# Fitting an antibody Fv to a plasmid maintenance killer protein

The site on this Micrococcales plasmid maintenance system killer protein poses a problem of mixed chemistry. A loop rich in glycine and aliphatic residues lies beside strands and a helix that carry acidic and polar groups. A binder must cover the greasy surface while finding partners for the charges and backbone groups it buries.

Target sequence: MEVLYSDKKLRQICTSDKAMRKAHPEPIPKNLRNRIKQLESALVVADVLDGLGKWHPLTGRGVLVYGASLSANYRLVVQFSETGSSCTAEVQSIEDYH

Starting Fv: VH: EVKLVESGGGLVQPGGSLRLSCATSGFTFKDEIMAWVRQPPGKALEWLAFIYDEKAGETTDYSASVKGRFTISRDNSQSILYLQMNTLRAEDSATYYCARISYTTLAFDYWGQGTLVTVSA VL: QVLMTQTPLSLPVSLGDQASISCRSSQSLTEGRVFDNLEWYLQKPGQSPKLLIYKASNRASGVPDRFSGSGSGTDFTLKISRVEAEDLGVYYCFQGSHFPLTFGGGTKLEIK

Folding the sequences together gives this model.
């Protein structure tokens, strides 16, 4: 699916190996690469939910806002949308949720 | 044909309880997000709660006006949506609609005909 | 909470007229988002609401093309190019971009 980012800094952290390793220690960079690859490879939301990462709806965020595990304490926050024949995933944040 | 039919409305005293049901047909119920929306007589619509599909773990979310008092649930084997309403107040008097939220539109794309709840003082 | 303000509250028209209904949000529906989750519903007298428009501008299945939605951010418009008798009722906008999910107060479309 098409992957969009809510701001430029977040896009750099999610798409540049140098930027993600500078921003976060392992295992976050490894898992972040895997989560972005899952999103890029999927056709619909159901494909993402079938994969690893404990993809899970987040309460108090609205419809189709999901979290995925990056580490014991960090998650990737993504909002999905399906429009016609396309699906998009907006990466909204990397959150510390302990 | 998608069909949603609410039932269980009626007259109830303040502090009482009711359980609303929404019988569904014409779609794969377990795969869809379901919601409750209410409309007090002569007033605007108010979203109350939604519940995710089976694959998403049936996660629930609530408006502040009903959180802690109302519980949304589903029976995927019977294709029935529920709303358990406890500690009812006069301001809960409304027509209650069940609705489907589609992953395609993210909108309430099908609605039932509604069931009336009257909480008498 | 995002407030959805509709204008006018009542819109009297003659059949065949163009009608325009406004919806304004107190908070941008695209701020920090890519999507405007803005919807339009019609509630005819004695009936449940019916989806007309989703994501600001997309017509729902079976909705005539005389209905069009436009706008982004905070300002949204529903237009009816030629009003028919079946179009009469109360129109609601709705936002799904911010929690909690909120409806506008409604606009009654009625015959002069």
């Amino acid at each position: 699916m098409e992957v969009l980012y809510s701001d430029k800094k977040l896009r750099q952290i999610c798409t540049s190996d140098k930027a993600m390793r500078k921003a976060h220690p392992e295992p976050i960079p490894k898992n972040l690469r895997n989560r972005i690859k899952q999103l890029e490879s999927a056709l619909v939301v159901a494909d993402v939910l079938d994969g690893l990462g404990k993809w899970h709806p987040l309460t108090g965020r609205g419809v189709l806002v999901y979290g995925a595990s990056l580490s014991a304490n960090y998650r990737l926050v993504v909002q999905f949308s399906e429009t016609g024949s396309s699906c998009t995933a907006e990466v909204q944040s990397i959150e510390d949720y302990h | 044909e998608v069909k949603l039919v609410e039932s269980g409305g009626g007259l109830v005293q303040p502090g009482g309880s009711l359980r609303l049901s929404c019988a569904t047909s014409g779609f794969t119920f377990k795969d869809e997000i379901m919601a409750w929306v209410r409309q007090p007589p002569g007033k605007a619509l108010e979203w109350l709660a939604f519940i995710y599909d089976e694959k998403a773990g049936e996660t629930t979310d609530y408006s502040a006006s009903v959180k802690g008092r109302f519980t949304i649930s589903r029976d995927n084997s019977q294709s029935i949506l529920y709303l358990q309403m406890n500690t009812l107040r006069a301001e809960d008097s409304a027509t209650y609609y069940c609705a489907r939220i589609s992953y395609t539109t993210l909108a309430f794309d099908y609605w039932g005909q509604g069931t009336l709840v009257t909480v008498s003082a | 909470q995002v407030l959805m303000t509709q204008t006018p509250l009542s819109l009297p028209v003659s059949l065949g007229d163009q009608a325009s209904i406004s919806c304004r949000s107190s908070q941008s529906l695209t701020e920090g988002r890519v999507f405007d989750n803005l919807e339009w519903y019609l509630q005819k007298p004695g009936q449940s609401p019916k989806l007309l428009i989703y994501k600001a501008s997309n017509r729902a299945s079976g909705v005539p093309d005389r209905f069009s939605g436009s706008g982004s951010g905070t300002d949204f418009t529903l237009k009816i190019s030629r009003v028919e008798a079946e179009d009469l009722g109360v129109y609601y906008c709705f936002q799904g971009s911010h929690f909690p999910l909120t409806f506008g107060g409604g606009t009654k479309l009625e015959i002069k």

HC and LC denote the binder's heavy and light chains, and numbering is sequential along each chain. Every structure and binding outcome here is predicted, and none is measured.

At the start, the HC and LC F99 surround the target loop from P57 to L64. CDR-H2 also reaches the helix at target D50, CDR-H3 reaches target E82, and CDR-L1 lies across the strands bearing target L4, E90 and Q92. This design is the first running best.

## HC T59V

The binder carrying HC T59V is predicted to roughly match the running best in binding. In CDR-H2, threonine and the similarly shaped valine both pack on target P57, suggesting that the hydroxyl contributes little. LC F35 loses contact with target T88 at no evident cost. The starting design stays.

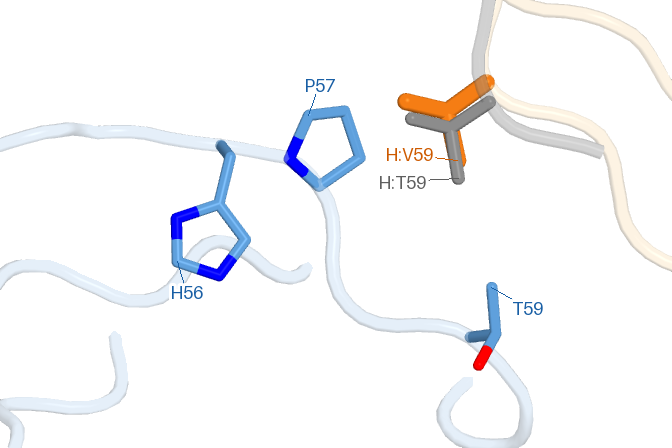
HC T59V near target H56, P57 and T59, with the old side chain gray, the new one orange and target residues blue. These views use one predicted model apiece and draw its polar contacts as dashes; the description keeps to bonds found in a majority of the models.

## HC K55A

HC K55A is predicted to weaken binding greatly. This CDR-H2 lysine lies against target L49 and forms a salt bridge with target D50. Alanine offers neither reach nor charge, and the mutant cannot be placed reliably on the target. The lysine probably helps anchor the Fv to the helix, and it stays.

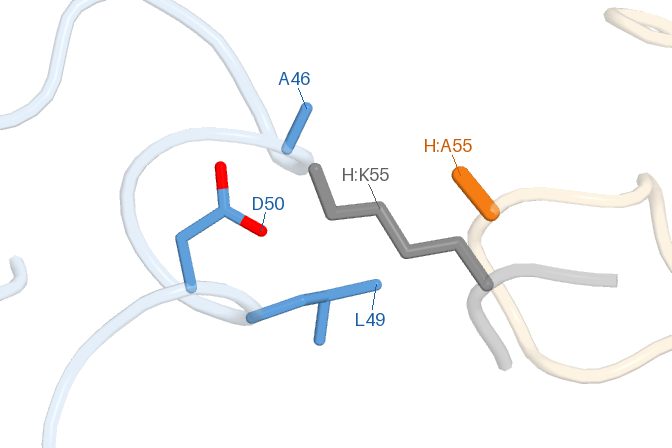
HC K55A with target A46, L49 and D50.

## HC Y103N

The HC Y103N mutant is expected to bind about as strongly as the running best. The CDR-H3 tyrosine packs on target L64 and E82, whereas asparagine gives up that packing and forms a backbone-to-backbone hydrogen bond with E82. HC K55 also leaves target L49, and LC F35 leaves target T88. The ring appears dispensable, but the substitution is not adopted.

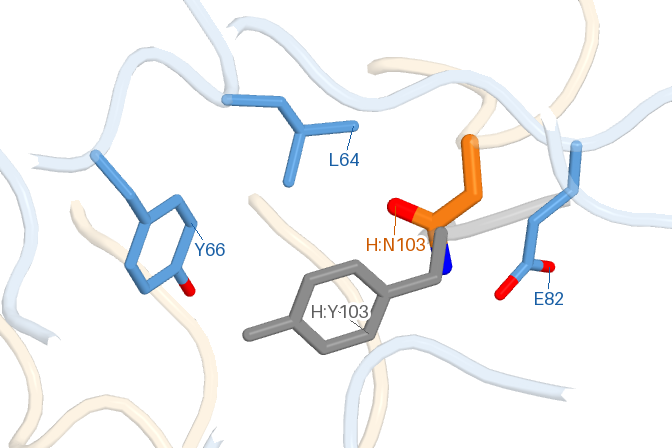
HC Y103N with target L64, Y66 and E82.

## HC T104K

HC T104K renders the binder less potent in the prediction. The CDR-H3 threonine only grazes target E82 and T83. Lysine packs on E82 but forms no salt bridge, so it may pay for confining a flexible, charged side chain without gaining an ion pair. Threonine is retained.

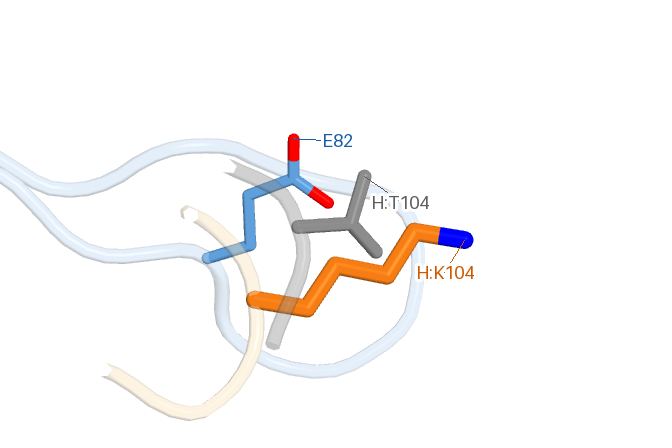
HC T104K beside target E82.

## HC A56G

For predicted binding, HC A56G is beneficial. The CDR-H2 alanine rests on target P57, while glycine only brushes P57 and Y66. Elsewhere, HC T104 gains a hydrogen bond to target E82 and LC R33 packs on target Q92, although the HC K55 contact with target L49 and the LC F35 contact with target T88 lapse. Glycine's backbone freedom may let the Fv settle more favorably. This mutant becomes the running best.

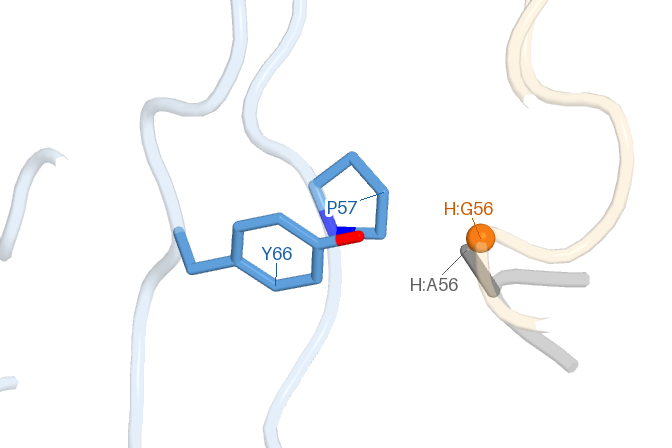
HC A56G with target P57 and Y66.

## HC Y52N

With HC Y52N, the binder is predicted to underperform the running best. This CDR-H2 tyrosine packs on target P57, L64 and Y66 and hydrogen bonds to the L64 backbone. Asparagine keeps only a glancing contact with P57. CDR-H3 adjusts around target E82, with HC Y103 packing on it and HC T104 trading its hydrogen bond for bonds to the E82 backbone. That apparently cannot replace the ring, and tyrosine stays.

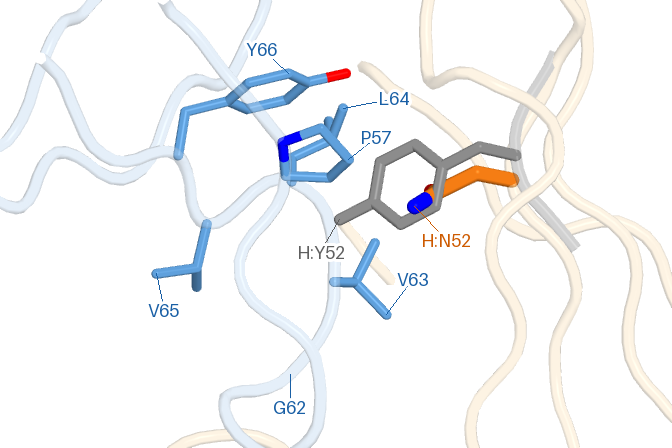
HC Y52N with target P57, G62, V63, L64, V65 and Y66.

## HC L106S

The calculation predicts weaker binding for HC L106S. In the running best, this CDR-H3 leucine packs on target L64 and S81. Serine scarcely reaches L64 and F80, and HC K55 loses a contact with target A46. A small polar group probably leaves L64 poorly covered, so leucine remains.

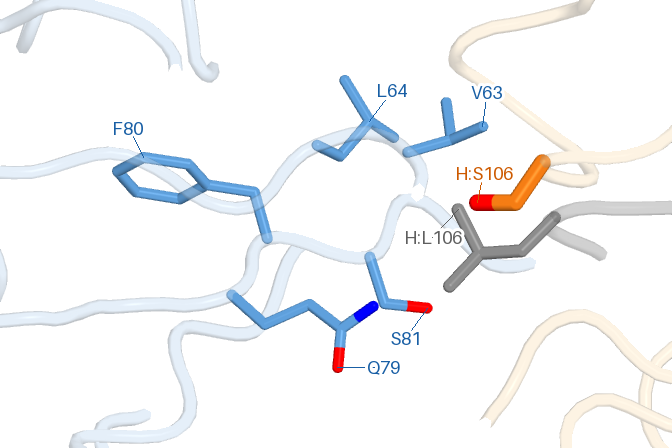
HC L106S with target V63, L64, Q79, F80 and S81.

## LC N37D

The LC N37D mutant is modelled as binding less strongly than the running best. The CDR-L1 asparagine skims target Q79, and aspartate makes no lasting target contact. LC R33 and F35 also lose their packing on target Q92 and L4, respectively. Exchanging an amide for a carboxylate may unsettle the binder loop that holds all three residues. Asparagine is kept.

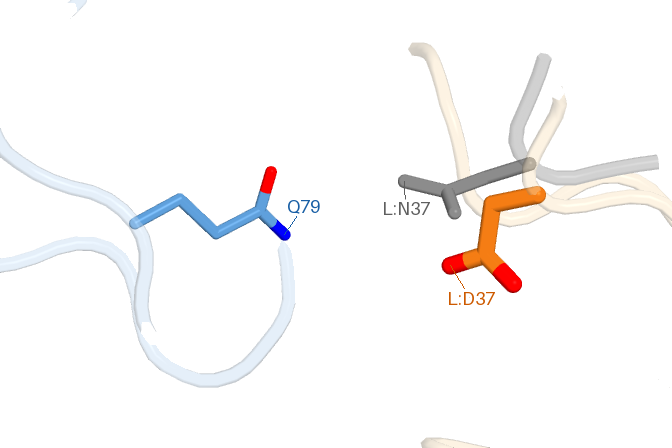
LC N37D beside target Q79.

## HC Y52R

HC Y52R is predicted to render the binder far less potent. Arginine still packs on target P57 and hydrogen bonds to the backbone of target G62 and V63, but tyrosine's contacts with target L64 and Y66 vanish. HC I33 gains target V63, while HC L106 loses target S81 and LC R33 loses target Q92. New hydrogen bonds seem a poor exchange for aromatic packing, and the running best stands.

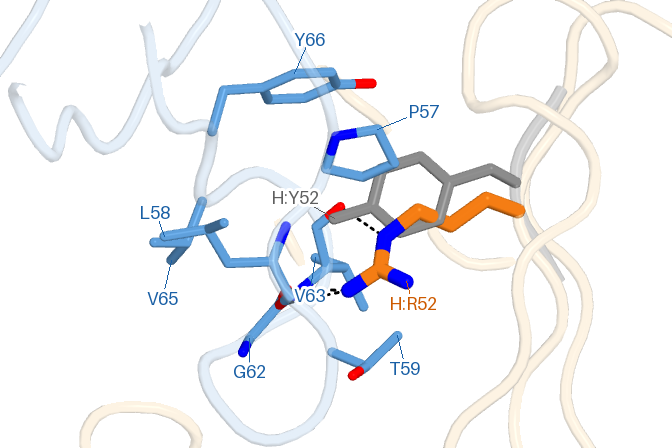
HC Y52R with target P57, L58, T59, G62, V63, V65 and Y66.

## LC V34P

For computed binding, LC V34P is strongly detrimental. Both residues pack on target L4 and E90, but only valine makes a backbone hydrogen bond from CDR-L1 to E90. Proline lacks an amide hydrogen and restricts the backbone, which plausibly explains the loss. LC R33 shifts from target Q92 to pack on and hydrogen bond with E90, while HC K55 loses target A46 and HC T104 loses its bond to target E82. Valine stays.

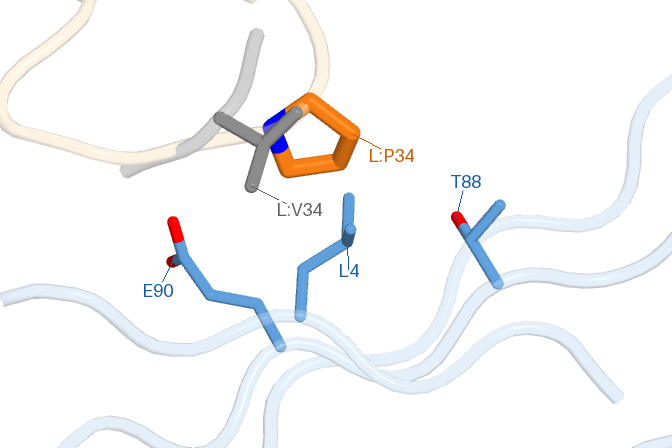
LC V34P with target L4, T88 and E90, the old binder laid onto the new pose.

## LC R33K

Carrying LC R33K, the binder is predicted to outperform the running best. Arginine and lysine both bring a positive charge to CDR-L1, and both pack on target Q92. Lysine's smaller end group may fit more easily, but the unchanged contacts do not explain the gain. The mutant becomes the running best, with HC A56G carried forward.

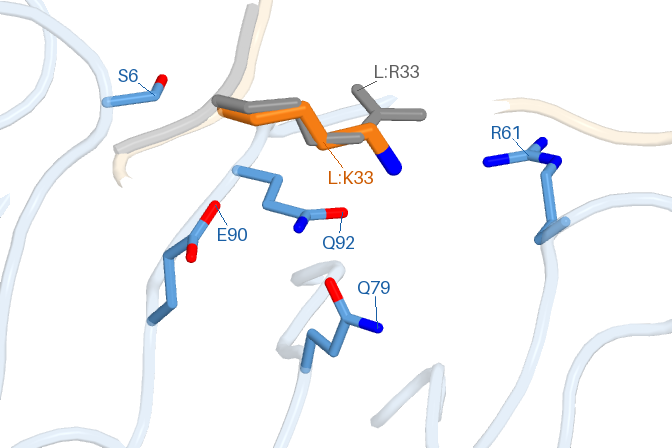
LC R33K with target S6, R61, Q79, E90 and Q92.

## LC F99Y

LC F99Y is predicted to weaken binding. The CDR-L3 phenylalanine lies against target G60 and R61, whereas tyrosine keeps only G60. Its hydroxyl finds no hydrogen bond on the target and may nudge the ring away from R61. Phenylalanine is retained.

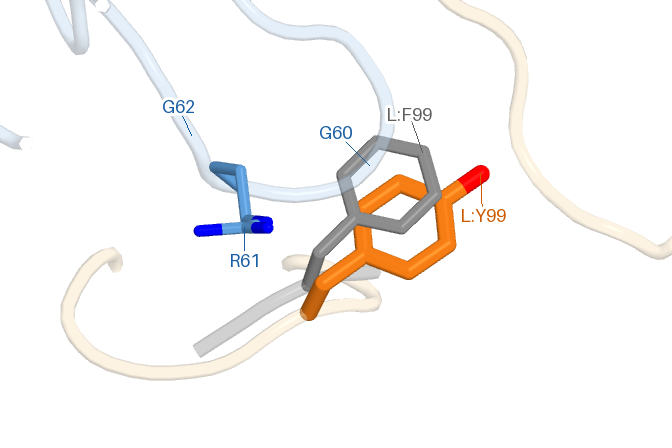
LC F99Y with target G60, R61 and G62.

## HC Y103R

The HC Y103R mutant is expected to bind roughly as well as the running best. Arginine preserves tyrosine's packing on target L64 and its backbone hydrogen bond with target E82, and replaces packing on E82 with a salt bridge. HC Y52 gains a bond to the target V65 backbone. The ion pair may only repay the cost of shedding water. As with asparagine, the position looks tolerant, and tyrosine stays.

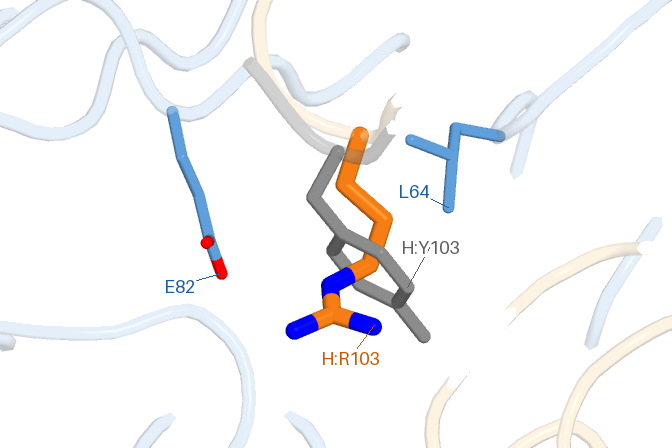
HC Y103R with target L64 and E82.

## HC T59V alongside HC A56G and LC R33K

In this background, HC T59V renders the binder neither appreciably more nor less potent in the prediction. Valine again takes over threonine's packing on target P57, consistent with shape mattering more than polarity here. The running best is unchanged.

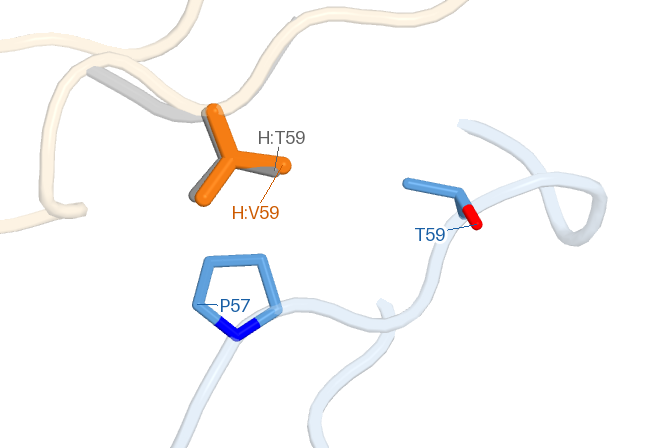
HC T59V with target P57 and T59.

## HC Y52G

For predicted binding, HC Y52G is severely detrimental. Without a side chain, the position loses its packing on target P57, L64 and Y66 and its bond to the L64 backbone, leaving no persistent contact. Asparagine, arginine and glycine all forfeit L64 and Y66, which suggests that the tyrosine's fit there is central. It stays.

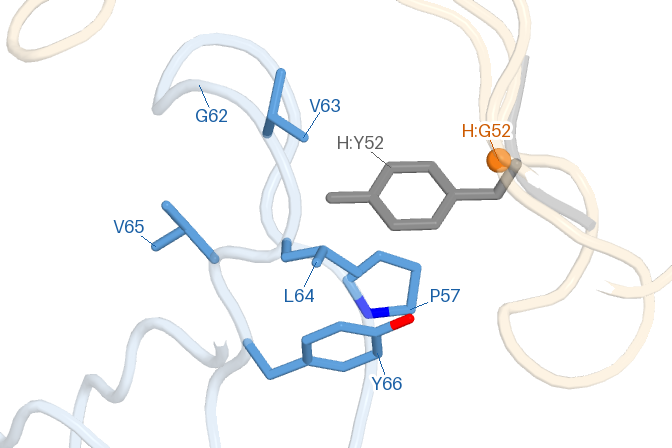
HC Y52G with target P57, G62, V63, L64, V65 and Y66.

## What this target asks of a binder

The overall best design carries HC A56G and LC R33K. It has a confidently modelled interface and is predicted to bind far better than the start.

Final Fv: VH: EVKLVESGGGLVQPGGSLRLSCATSGFTFKDEIMAWVRQPPGKALEWLAFIYDEKGGETTDYSASVKGRFTISRDNSQSILYLQMNTLRAEDSATYYCARISYTTLAFDYWGQGTLVTVSA VL: QVLMTQTPLSLPVSLGDQASISCRSSQSLTEGKVFDNLEWYLQKPGQSPKLLIYKASNRASGVPDRFSGSGSGTDFTLKISRVEAEDLGVYYCFQGSHFPLTFGGGTKLEIK

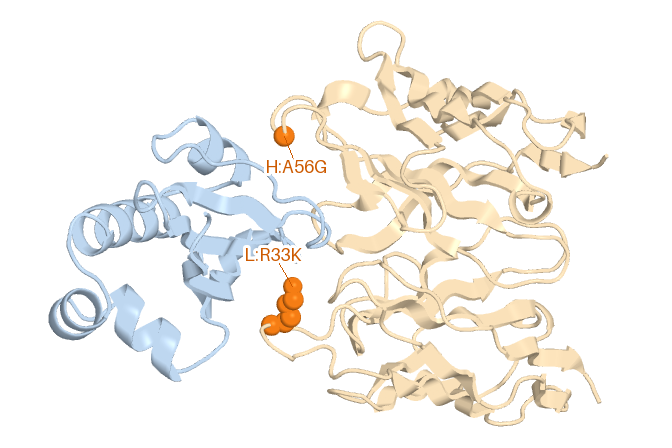
The final complex, with the target pale blue, the binder pale orange and the side chains that differ from the start as orange spheres.

The predictions favor nonpolar cover for the target loop, with tyrosine at HC 52 against P57, L64 and Y66, leucine at HC 106 against L64, and phenylalanine at LC 99 against G60 and R61. HC I33, F50, D61 and I101 also meet this loop, although their contributions are untested.

Around that core, they favor lysine at HC 55 to pair with target D50 and valine at LC 34, whose backbone can bond to target E90. Glycine is preferred to alanine at HC 56, and lysine to arginine at LC 33. HC 59 accepts threonine or valine, and HC 103 accepts tyrosine, asparagine or arginine.

The predictions disfavor stripping the side chain from HC 55, replacing HC Y52 or L106 with small or polar residues, placing proline at LC 34 and adding a hydroxyl at LC 99. They also discourage aspartate at LC 37 and lysine at HC 104, and neither positive charge tried beside target E82 brings a predicted gain.